# A helical minibinder against a PemK/MazF family toxin

The target is a PemK/MazF family toxin from a type II toxin-antitoxin system of an Actinomycetes bacterium.

Target sequence: MKLIKRGEIWIIRGHGYGSKPRPGIVIQNDDIQIESVTVVPLTTDRGEVESTRIPLLVRGPEISRLSFAMVDKVMPIRRIDFGPRVDVVDEKLLREIERALAGHLDLHRDAA

The starting design is a 79-residue minibinder: SDEEALEAMKKLAEDSGSEEALKLYEDAKKSLKEEIKAEKEEAKKSKKLPPKSFRRAIFETMLSQIKSVLEEEEEEEKQ

The predicted pose of the binder on its target:
């Protein structure tokens, strides 16, 4: 079984809202080892400017590409649908993505 | 401005002497130029000006990624 770790970017195959593969950032707690892994999918389509799309460069074999983490589309992915790992998000960027997701889910409400 | 943002990234990468930081800067520069071109084409079709705050977010993230590369290299080199 592939070792899948928080902060890694993997290609996700065959998932429901569009059949084509796309990269996703793993945000699951590494201690939670269940059949599915929670990811934030990436797109190259900037769409409309929203707080739910966090830009980042994703390193590829030849060139890094500007991509956008879609925190509003966070989803569970079965381990069998993981393809190759393509990058790792640094800790600062991972925290920015987590902060955006927390805002999306209104998790900061009690911190007032 | 966009030119000032690119210059800040360039100076950071060049002053470091890091080959990885310089490669990341070059990729960032290319990606930003492509994003600006796409924004101009979109504006021509819709006749709307693109929001500048989104481009600033892209720059800030790219700059942060370059800094993270340098921080990792400094830790490894100072062992």
């Amino acid at each position: 079984m592939k070792l899948i770790k928080r902060g890694e970017i993997w290609i996700i195959r065959g998932h429901g809202y569009g059949s084509k593969p796309r990269p996703g950032i793993v945000i699951q707690n590494d201690d939670i080892q269940i059949e599915s892994v929670t990811v934030v999918p990436l797109t190259t389509d900037r769409g409309e400017v929203e707080s739910t799309r966090i830009p980042l460069l994703v390193r590829g074999p030849e060139i890094s590409r500007l991509s956008f983490a879609m925190v509003d589309k966070v989803m569970p992915i079965r381990r069998i649908d993981f393809g190759p790992r393509v990058d790792v998000v640094d800790e600062k960027l991972l925290r920015e993505i987590e902060r955006a997701l927390a805002g999306h889910l209104d998790l900061h409400r009690d911190a007032a | 401005s966009d030119e000032e943002a690119l210059e800040a990234m360039k100076k950071l990468a060049e002053d470091s002497g890091s080959e990885e930081a310089l490669k990341l800067y070059e990729d960032a520069k290319k990606s930003l130029k492509e994003e600006i071109k796409a924004e101009k084409e979109e504006a021509k079709k819709s006749k709307k000006l693109p929001p500048k705050s989104f481009r600033r977010a892209i720059f800030e993230t790219m700059l942060s990624q370059i800094k993270s590369v340098l921080e990792e290299e400094e830790e490894e080199e100072k062992q």

The site centres on a nonpolar patch of the target's strands, formed by Pro55, Leu56, Leu57, Leu66 and Phe68 and extended by Leu93 from a helix. Target loops add Ile63 and the charged residues Arg46, Glu62 and Asp90. The binder meets this surface with its second and third helices and the loop between them.

All structures and binding changes here are a model's computed estimates, not measurements. Each trial mutates the parent, meaning the best binder design so far.

## Trial 1: Asp27Ile/Glu71Gln

Asp27Ile/Glu71Gln scores below the parent. On binder helix 2, Asp27 lies against target Ile63 and Ser64 and hydrogen-bonds to the serine, including its backbone. Binder Glu71, on helix 3, has no stable partner. The variant cannot be placed with confidence, plausibly because an isoleucine side chain cannot form those hydrogen bonds, although the mutations are not separated. The parent is retained.

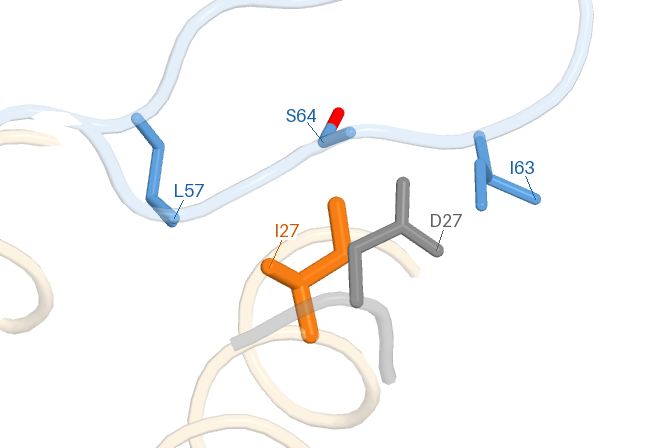
Asp27Ile beside target Leu57, Ile63 and Ser64, with the old side chain gray, the new one orange and target residues blue. These views use one predicted model apiece and draw its polar contacts as dashes; the discussion ignores those that don't recur across predictions.

## Trial 2: Ala5Tyr/Ala57Lys

Ala5Tyr/Ala57Lys outperforms the parent in silico. On binder helix 3, Ala57 rests against target Pro55. Lysine keeps that contact, and its long, positively charged side chain also reaches target Glu96 to form a salt bridge. Binder position 5, on helix 1, makes no lasting contact before or after, so the bridge is the likelier source of the gain. Binder Pro51 loses its contact with target Val49. Both mutations are carried forward.

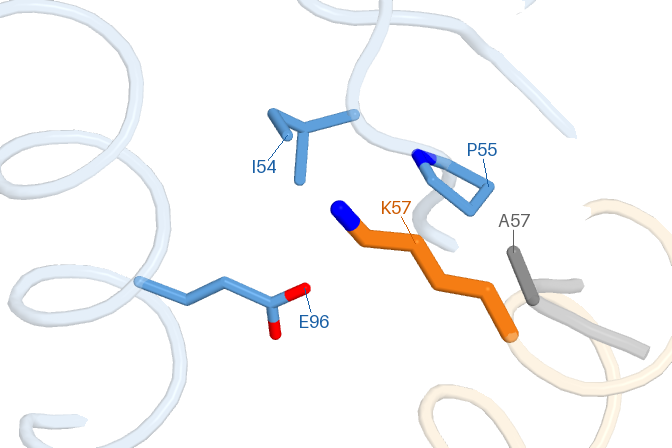
Ala57Lys with target Ile54, Pro55 and Glu96.

## Trial 3: Leu24Ser/Pro50Glu/Phe54Val

By the model, Leu24Ser/Pro50Glu/Phe54Val is far less likely to bind than the parent. Before mutation, Leu24 on helix 2 meets target Leu57, Pro50 in the loop meets target Arg46, and Phe54 on helix 3 meets target Glu50 and Phe68. Afterwards no reliable arrangement emerges. Serine and valine offer less nonpolar surface, which may undermine the packing of both helices, but no single mutation can be blamed. All are discarded.

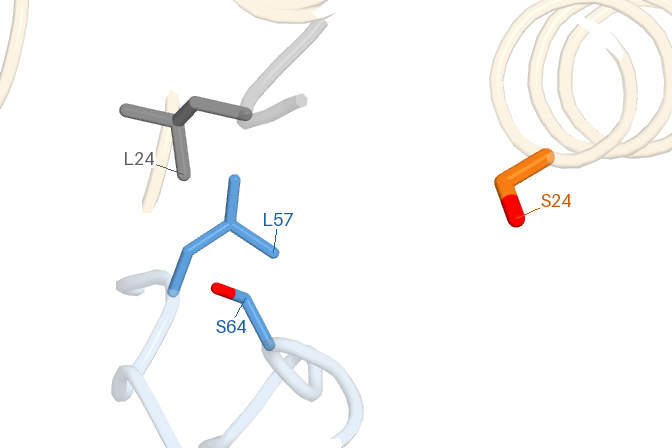
Leu24Ser near target Leu57 and Ser64, with the variant superimposed on the parent's pose.

## Trial 4: Glu39Gln/Gln65His

Glu39Gln/Gln65His scores far below the parent and is dropped. Binder Gln65, on helix 3, fits against target Leu56, Leu57 and Leu93 while hydrogen-bonding to the Leu57 backbone. Binder Glu39, on helix 2, only grazes target Arg46. The variant's placement is uncertain. A backbone partner has little freedom to adjust, so histidine's rigid ring may miss a bond that the flexible amide can make. Losing the negative charge near Arg46 could also contribute.

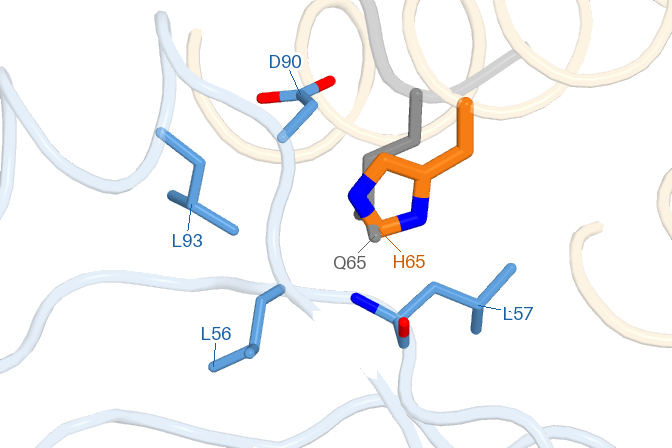
Gln65His among target Leu56, Leu57, Asp90 and Leu93.

## Trial 5: Leu24Ile/Glu72Gln

With Leu24Ile/Glu72Gln, the design underperforms the parent in silico. Binder Leu24 sits against target Leu57, whereas isoleucine only brushes target Leu57 and Arg59. On binder helix 3, Gln72 picks up a faint contact with that arginine, and binder Pro50 gains one with target Val49. Isoleucine branches closer to the backbone than leucine, so the looser packing suggests that shape matters here as well as hydrophobicity. The parent stands.

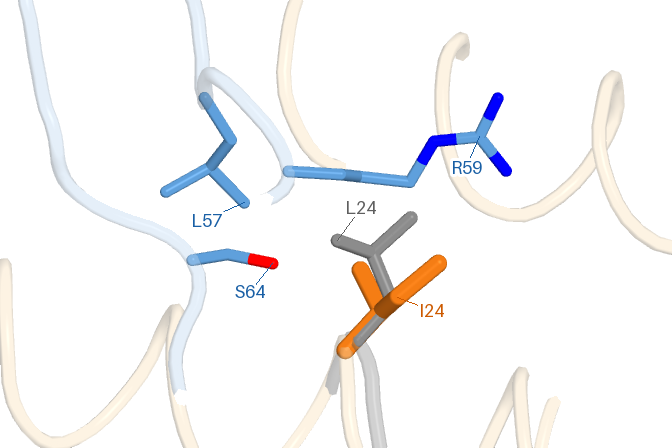
Leu24Ile with target Leu57, Arg59 and Ser64.

## Trial 6: Glu39Lys/Phe54Ile

The model rates Glu39Lys/Phe54Ile much less likely to bind than the parent, and finds no dependable complex. Lysine puts a positive charge where binder Glu39 skims target Arg46, inviting repulsion. Isoleucine removes the aromatic ring that binder Phe54 lays against target Glu50 and Phe68. Either change could account for the loss, and neither is kept.

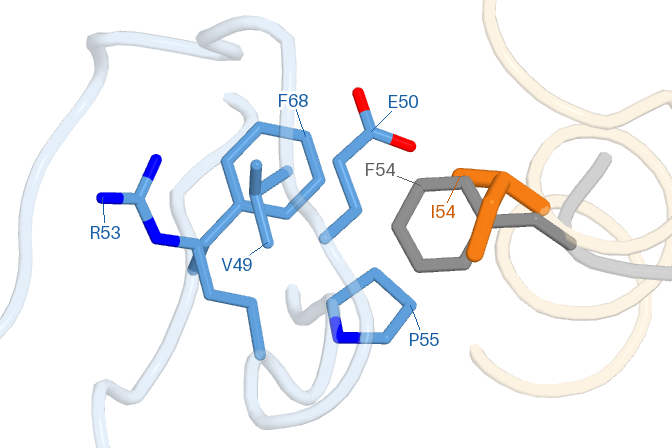
Phe54Ile amid target Val49, Glu50, Arg53, Pro55 and Phe68.

## Trial 7: Ser64Glu/Gln65Glu

Ser64Glu/Gln65Glu underperforms the parent by a wide margin in silico. The parent's Ser64, on helix 3, makes only glancing contact with target Lys92, and the variant has no trustworthy pose. At binder position 65, glutamate preserves glutamine's shape but lacks its hydrogen-bond donor and brings a charge among the target's leucines. That probably costs the bond to the target's Leu57 backbone, though the neighbouring mutation may share the blame. The pair is set aside.

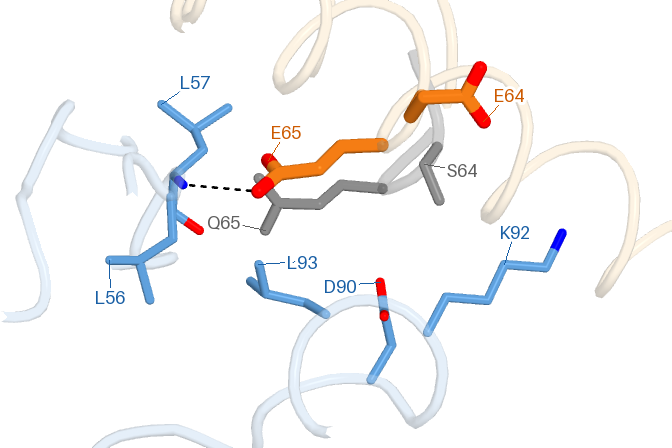
Gln65Glu and Ser64Glu with target Leu56, Leu57, Asp90, Lys92 and Leu93.

## Trial 8: Glu20Leu/Lys23Tyr

The Glu20Leu/Lys23Tyr variant scores far below the parent, which remains in place. On binder helix 2, Glu20 forms a salt bridge with target Arg59, and Lys23 hydrogen-bonds to the backbone of target Glu62. With both replaced, the model cannot settle on a placement. Bulky, uncharged side chains may suit this polar edge poorly, but the trial does not show which original contact, if either, is needed.

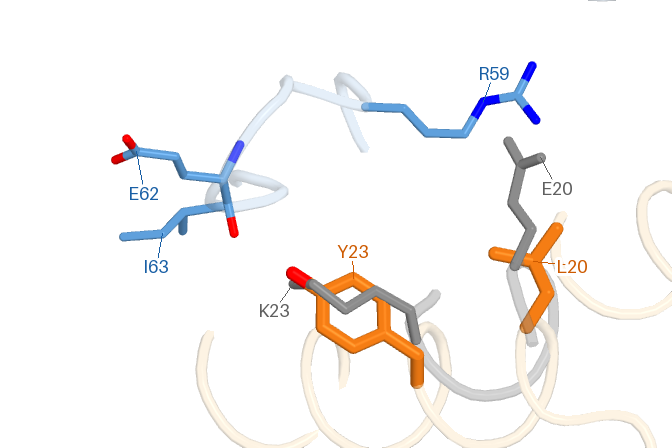
Lys23Tyr and Glu20Leu beside target Arg59, Glu62 and Ile63.

## Trial 9: Ala38Lys/Glu39Asp/Phe59Ala

Ala38Lys/Glu39Asp/Phe59Ala scores far above the parent. Where binder Glu39 scarcely meets target Arg46, Asp39 forms a salt bridge, joining binder Glu35 at that arginine. The shorter side chain may hold its carboxylate in a better position. Binder positions 38 (helix 2) and 59 (helix 3) have no persistent target contact before or after, although indirect effects cannot be excluded.

The gain comes despite binder Lys30 loosening from target Ile63 and binder Ser68 losing its hydrogen bond to target Asp90. This variant becomes the parent.

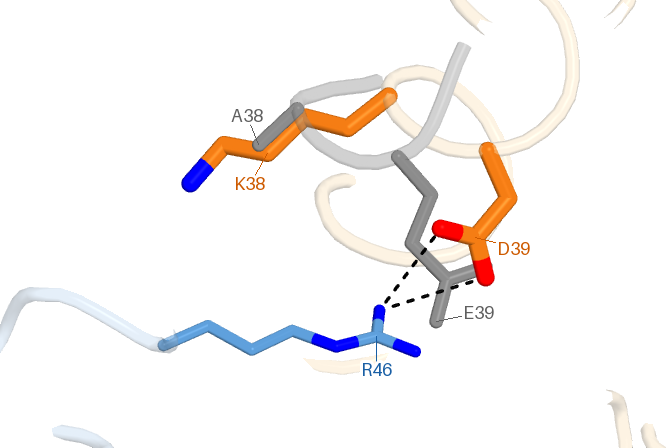
Glu39Asp and Ala38Lys with target Arg46.

## Trial 10: Met62Phe/Gln65His

Met62Phe/Gln65His is far less likely to bind than the parent, by the model. Binder Met62, on helix 3, lies against target Leu57 and Leu66, where a rigid phenyl ring may fit less easily than a flexible thioether chain. Histidine again displaces the glutamine that bonds to the target's Leu57 backbone. The variant's geometry is too uncertain to distinguish these explanations, and it is discarded.

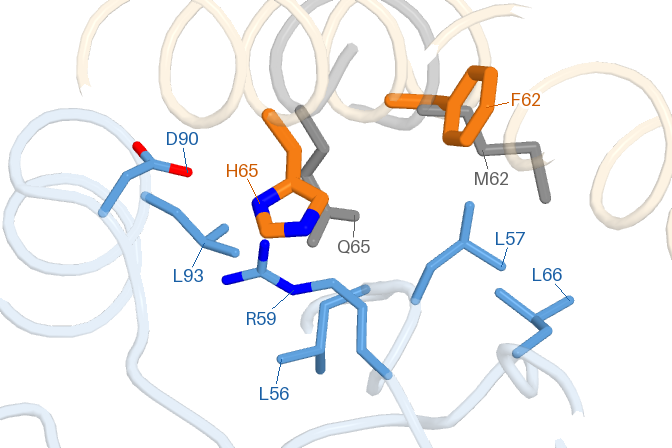
Gln65His and Met62Phe, overlaid on the parent's pose, with target Leu56, Leu57, Arg59, Leu66, Asp90 and Leu93.

## Trial 11: Glu20Arg/Ser68Ala

In silico, Glu20Arg/Ser68Ala outperforms the parent. On binder helix 3, alanine rests against target Asp90 as the parent's serine does. Arginine at binder position 20 replaces the salt bridge to target Arg59 with a close approach of like charges, normally a penalty. Binder Pro50 gains packing against target Arg46, but the contacts do not readily explain the improvement.

Both mutations are carried forward. The Arg59 bridge appears dispensable, which casts more suspicion on Lys23Tyr in trial 8.

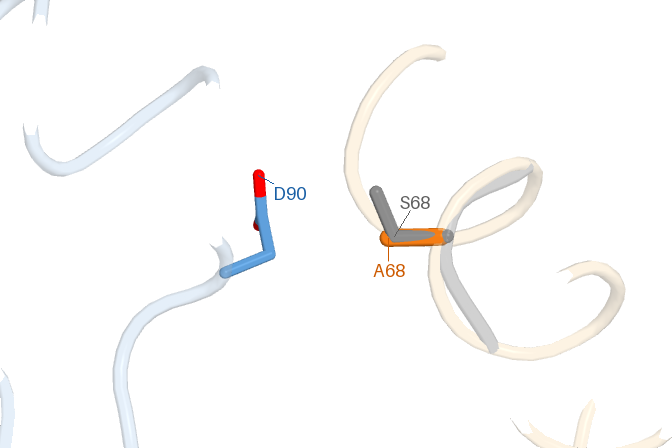
Ser68Ala next to target Asp90.

## Trial 12: Ser53Ala/Glu71Lys

Ser53Ala/Glu71Lys scores about level with the parent. Alanine removes a marginal contact between binder Ser53 and target Glu50, while binder position 71 has no regular partner with either charge. Both helix 3 positions seem peripheral to recognition. The parent is retained.

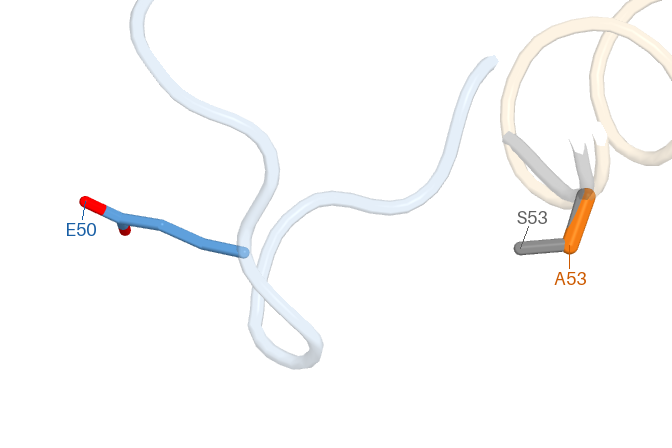
Ser53Ala near target Glu50.

## Trial 13: Ile58Lys/Gln65Glu

With Ile58Lys/Gln65Glu, the design scores far below the parent. Binder Ile58, on helix 3, nestles against target Pro55, Leu66 and Phe68, and binder Gln65 sits among the target's leucines. The mutations put charges into both nonpolar settings, where shedding water is expected to be costly, and again remove the amide that bonds to the target backbone. No convincing complex results, and neither mutation is adopted.

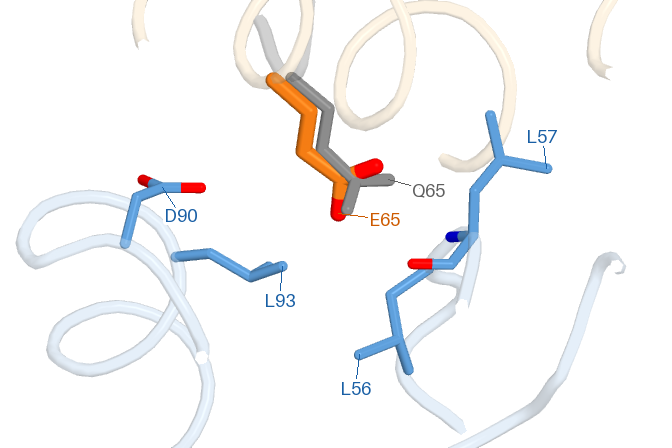
Gln65Glu, mapped onto the parent's pose, with target Leu56, Leu57, Asp90 and Leu93.

## Trial 14: Ile58Met/Met62Leu/Ala68Ile

Ile58Met/Met62Leu/Ala68Ile greatly underperforms the parent in silico. Binder Met58 keeps contact with target Pro55 but loses Leu66 and Phe68, and binder Leu62 keeps target Leu57 but loses Leu66. Binder Ile68 still meets target Asp90.

Elsewhere, binder Pro50, Thr61 and Gln65 lose their packing with target Arg46, Pro55 and Leu93, respectively. A new contact from binder Ser31 to target Leu66 and a salt bridge from binder Glu72 to target Arg59 do not compensate. Helix 3 seems to seat less well even though every replacement is hydrophobic. The parent stays.

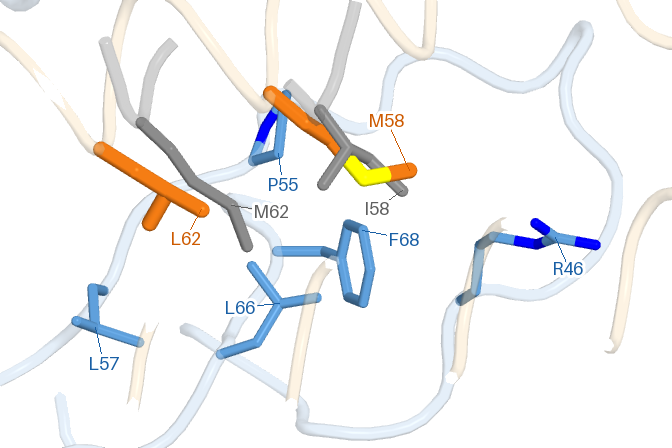
Ile58Met and Met62Leu with target Arg46, Pro55, Leu57, Leu66 and Phe68.

## Trial 15: Glu35Asp/Thr61Leu

According to the model, Glu35Asp/Thr61Leu is much less likely to bind than the parent. On binder helix 2, Asp35 preserves the salt bridge to target Arg46 but loses glutamate's packing against target Leu66. On binder helix 3, Leu61 touches target Pro55 and Leu93, as threonine does.

Binder Lys30 regains target Ile63 and binder Glu71 pairs with target Lys92, but binder Arg55 now lies close to the like-charged target Arg46. That repulsion, the lost packing or leucine's extra bulk might contribute, though none clearly explains so large a fall. The variant is dropped.

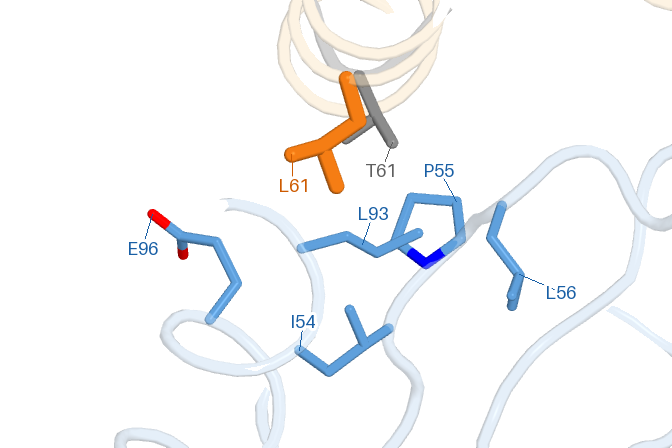
Thr61Leu among target Ile54, Pro55, Leu56, Leu93 and Glu96.

## Trial 16: Lys30Pro/Ile58Leu

Lys30Pro/Ile58Leu scores far below the parent. Proline gives up binder Lys30's faint contact with target Ile63 and, lacking a backbone amide hydrogen, may distort helix 2. Binder Leu58 retains target Pro55 and Leu66 but, like methionine, misses Phe68.

Binder Ala28 and Ser31 gain contacts with target Leu57 and Leu66, respectively, while binder Pro50 and Thr61 lose theirs with target Arg46 and Pro55. This suggests a shifted fit, which either mutation could cause. The parent is kept.

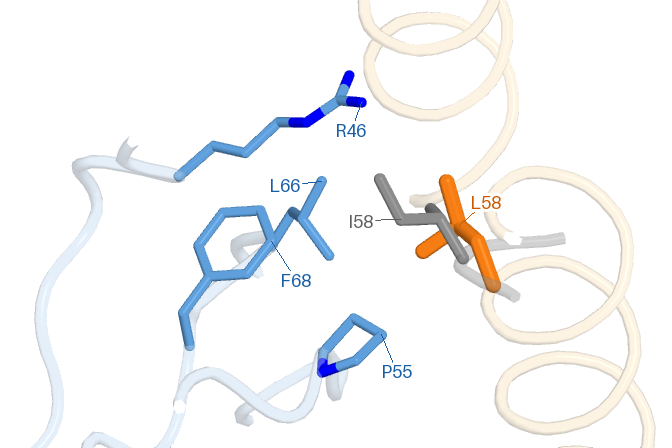
Ile58Leu with target Arg46, Pro55, Leu66 and Phe68.

## The final design

The best design comes from trial 11. It carries Ala5Tyr/Glu20Arg/Ala38Lys/Glu39Asp/Ala57Lys/Phe59Ala/Ser68Ala, scores far above the starting design and has a confidently predicted interface.

Final sequence: SDEEYLEAMKKLAEDSGSERALKLYEDAKKSLKEEIKKDKEEAKKSKKLPPKSFRRKIAETMLSQIKAVLEEEEEEEKQ

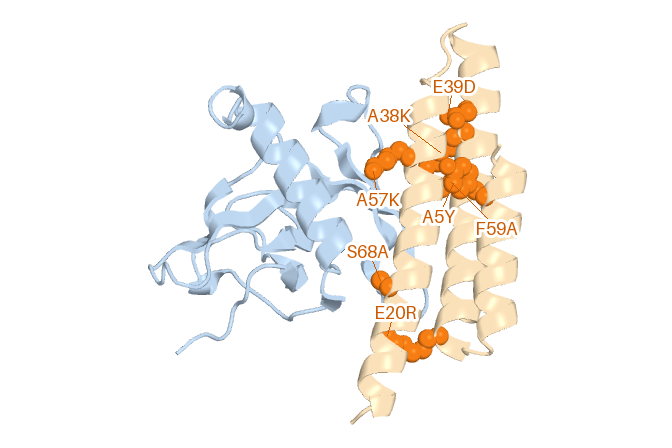
The whole final complex, with the target pale blue, the binder pale orange and side chains that differ from the start as orange spheres.

## What this target wants from a binder

The predictions favor a closely fitted core over the target's strands. In the binder, this means aromatic Phe54, beta-branched Ile58, compact Thr61 and flexible Met62 on helix 3, supported by Leu24 on helix 2. They also favor keeping the polar side chains that reach the target's backbone: binder Gln65 to target Leu57, binder Asp27 to target Ser64, and binder Lys23 to target Glu62.

Around this core, the favored designs offer Glu35 and Asp39 to target Arg46, and Lys57 to target Glu96. Pairing with target Arg59 appears unnecessary, alanine suffices at binder position 68, and binder positions 53 and 71 tolerate the changes tried.

The predictions argue against putting charge into the nonpolar patch, replacing the binder's Gln65 amide, shrinking its Phe54 or placing proline within helix 2. Even conservative hydrophobic swaps in the core accompany losses. Because every trial combines mutations, these preferences for individual positions remain inferences.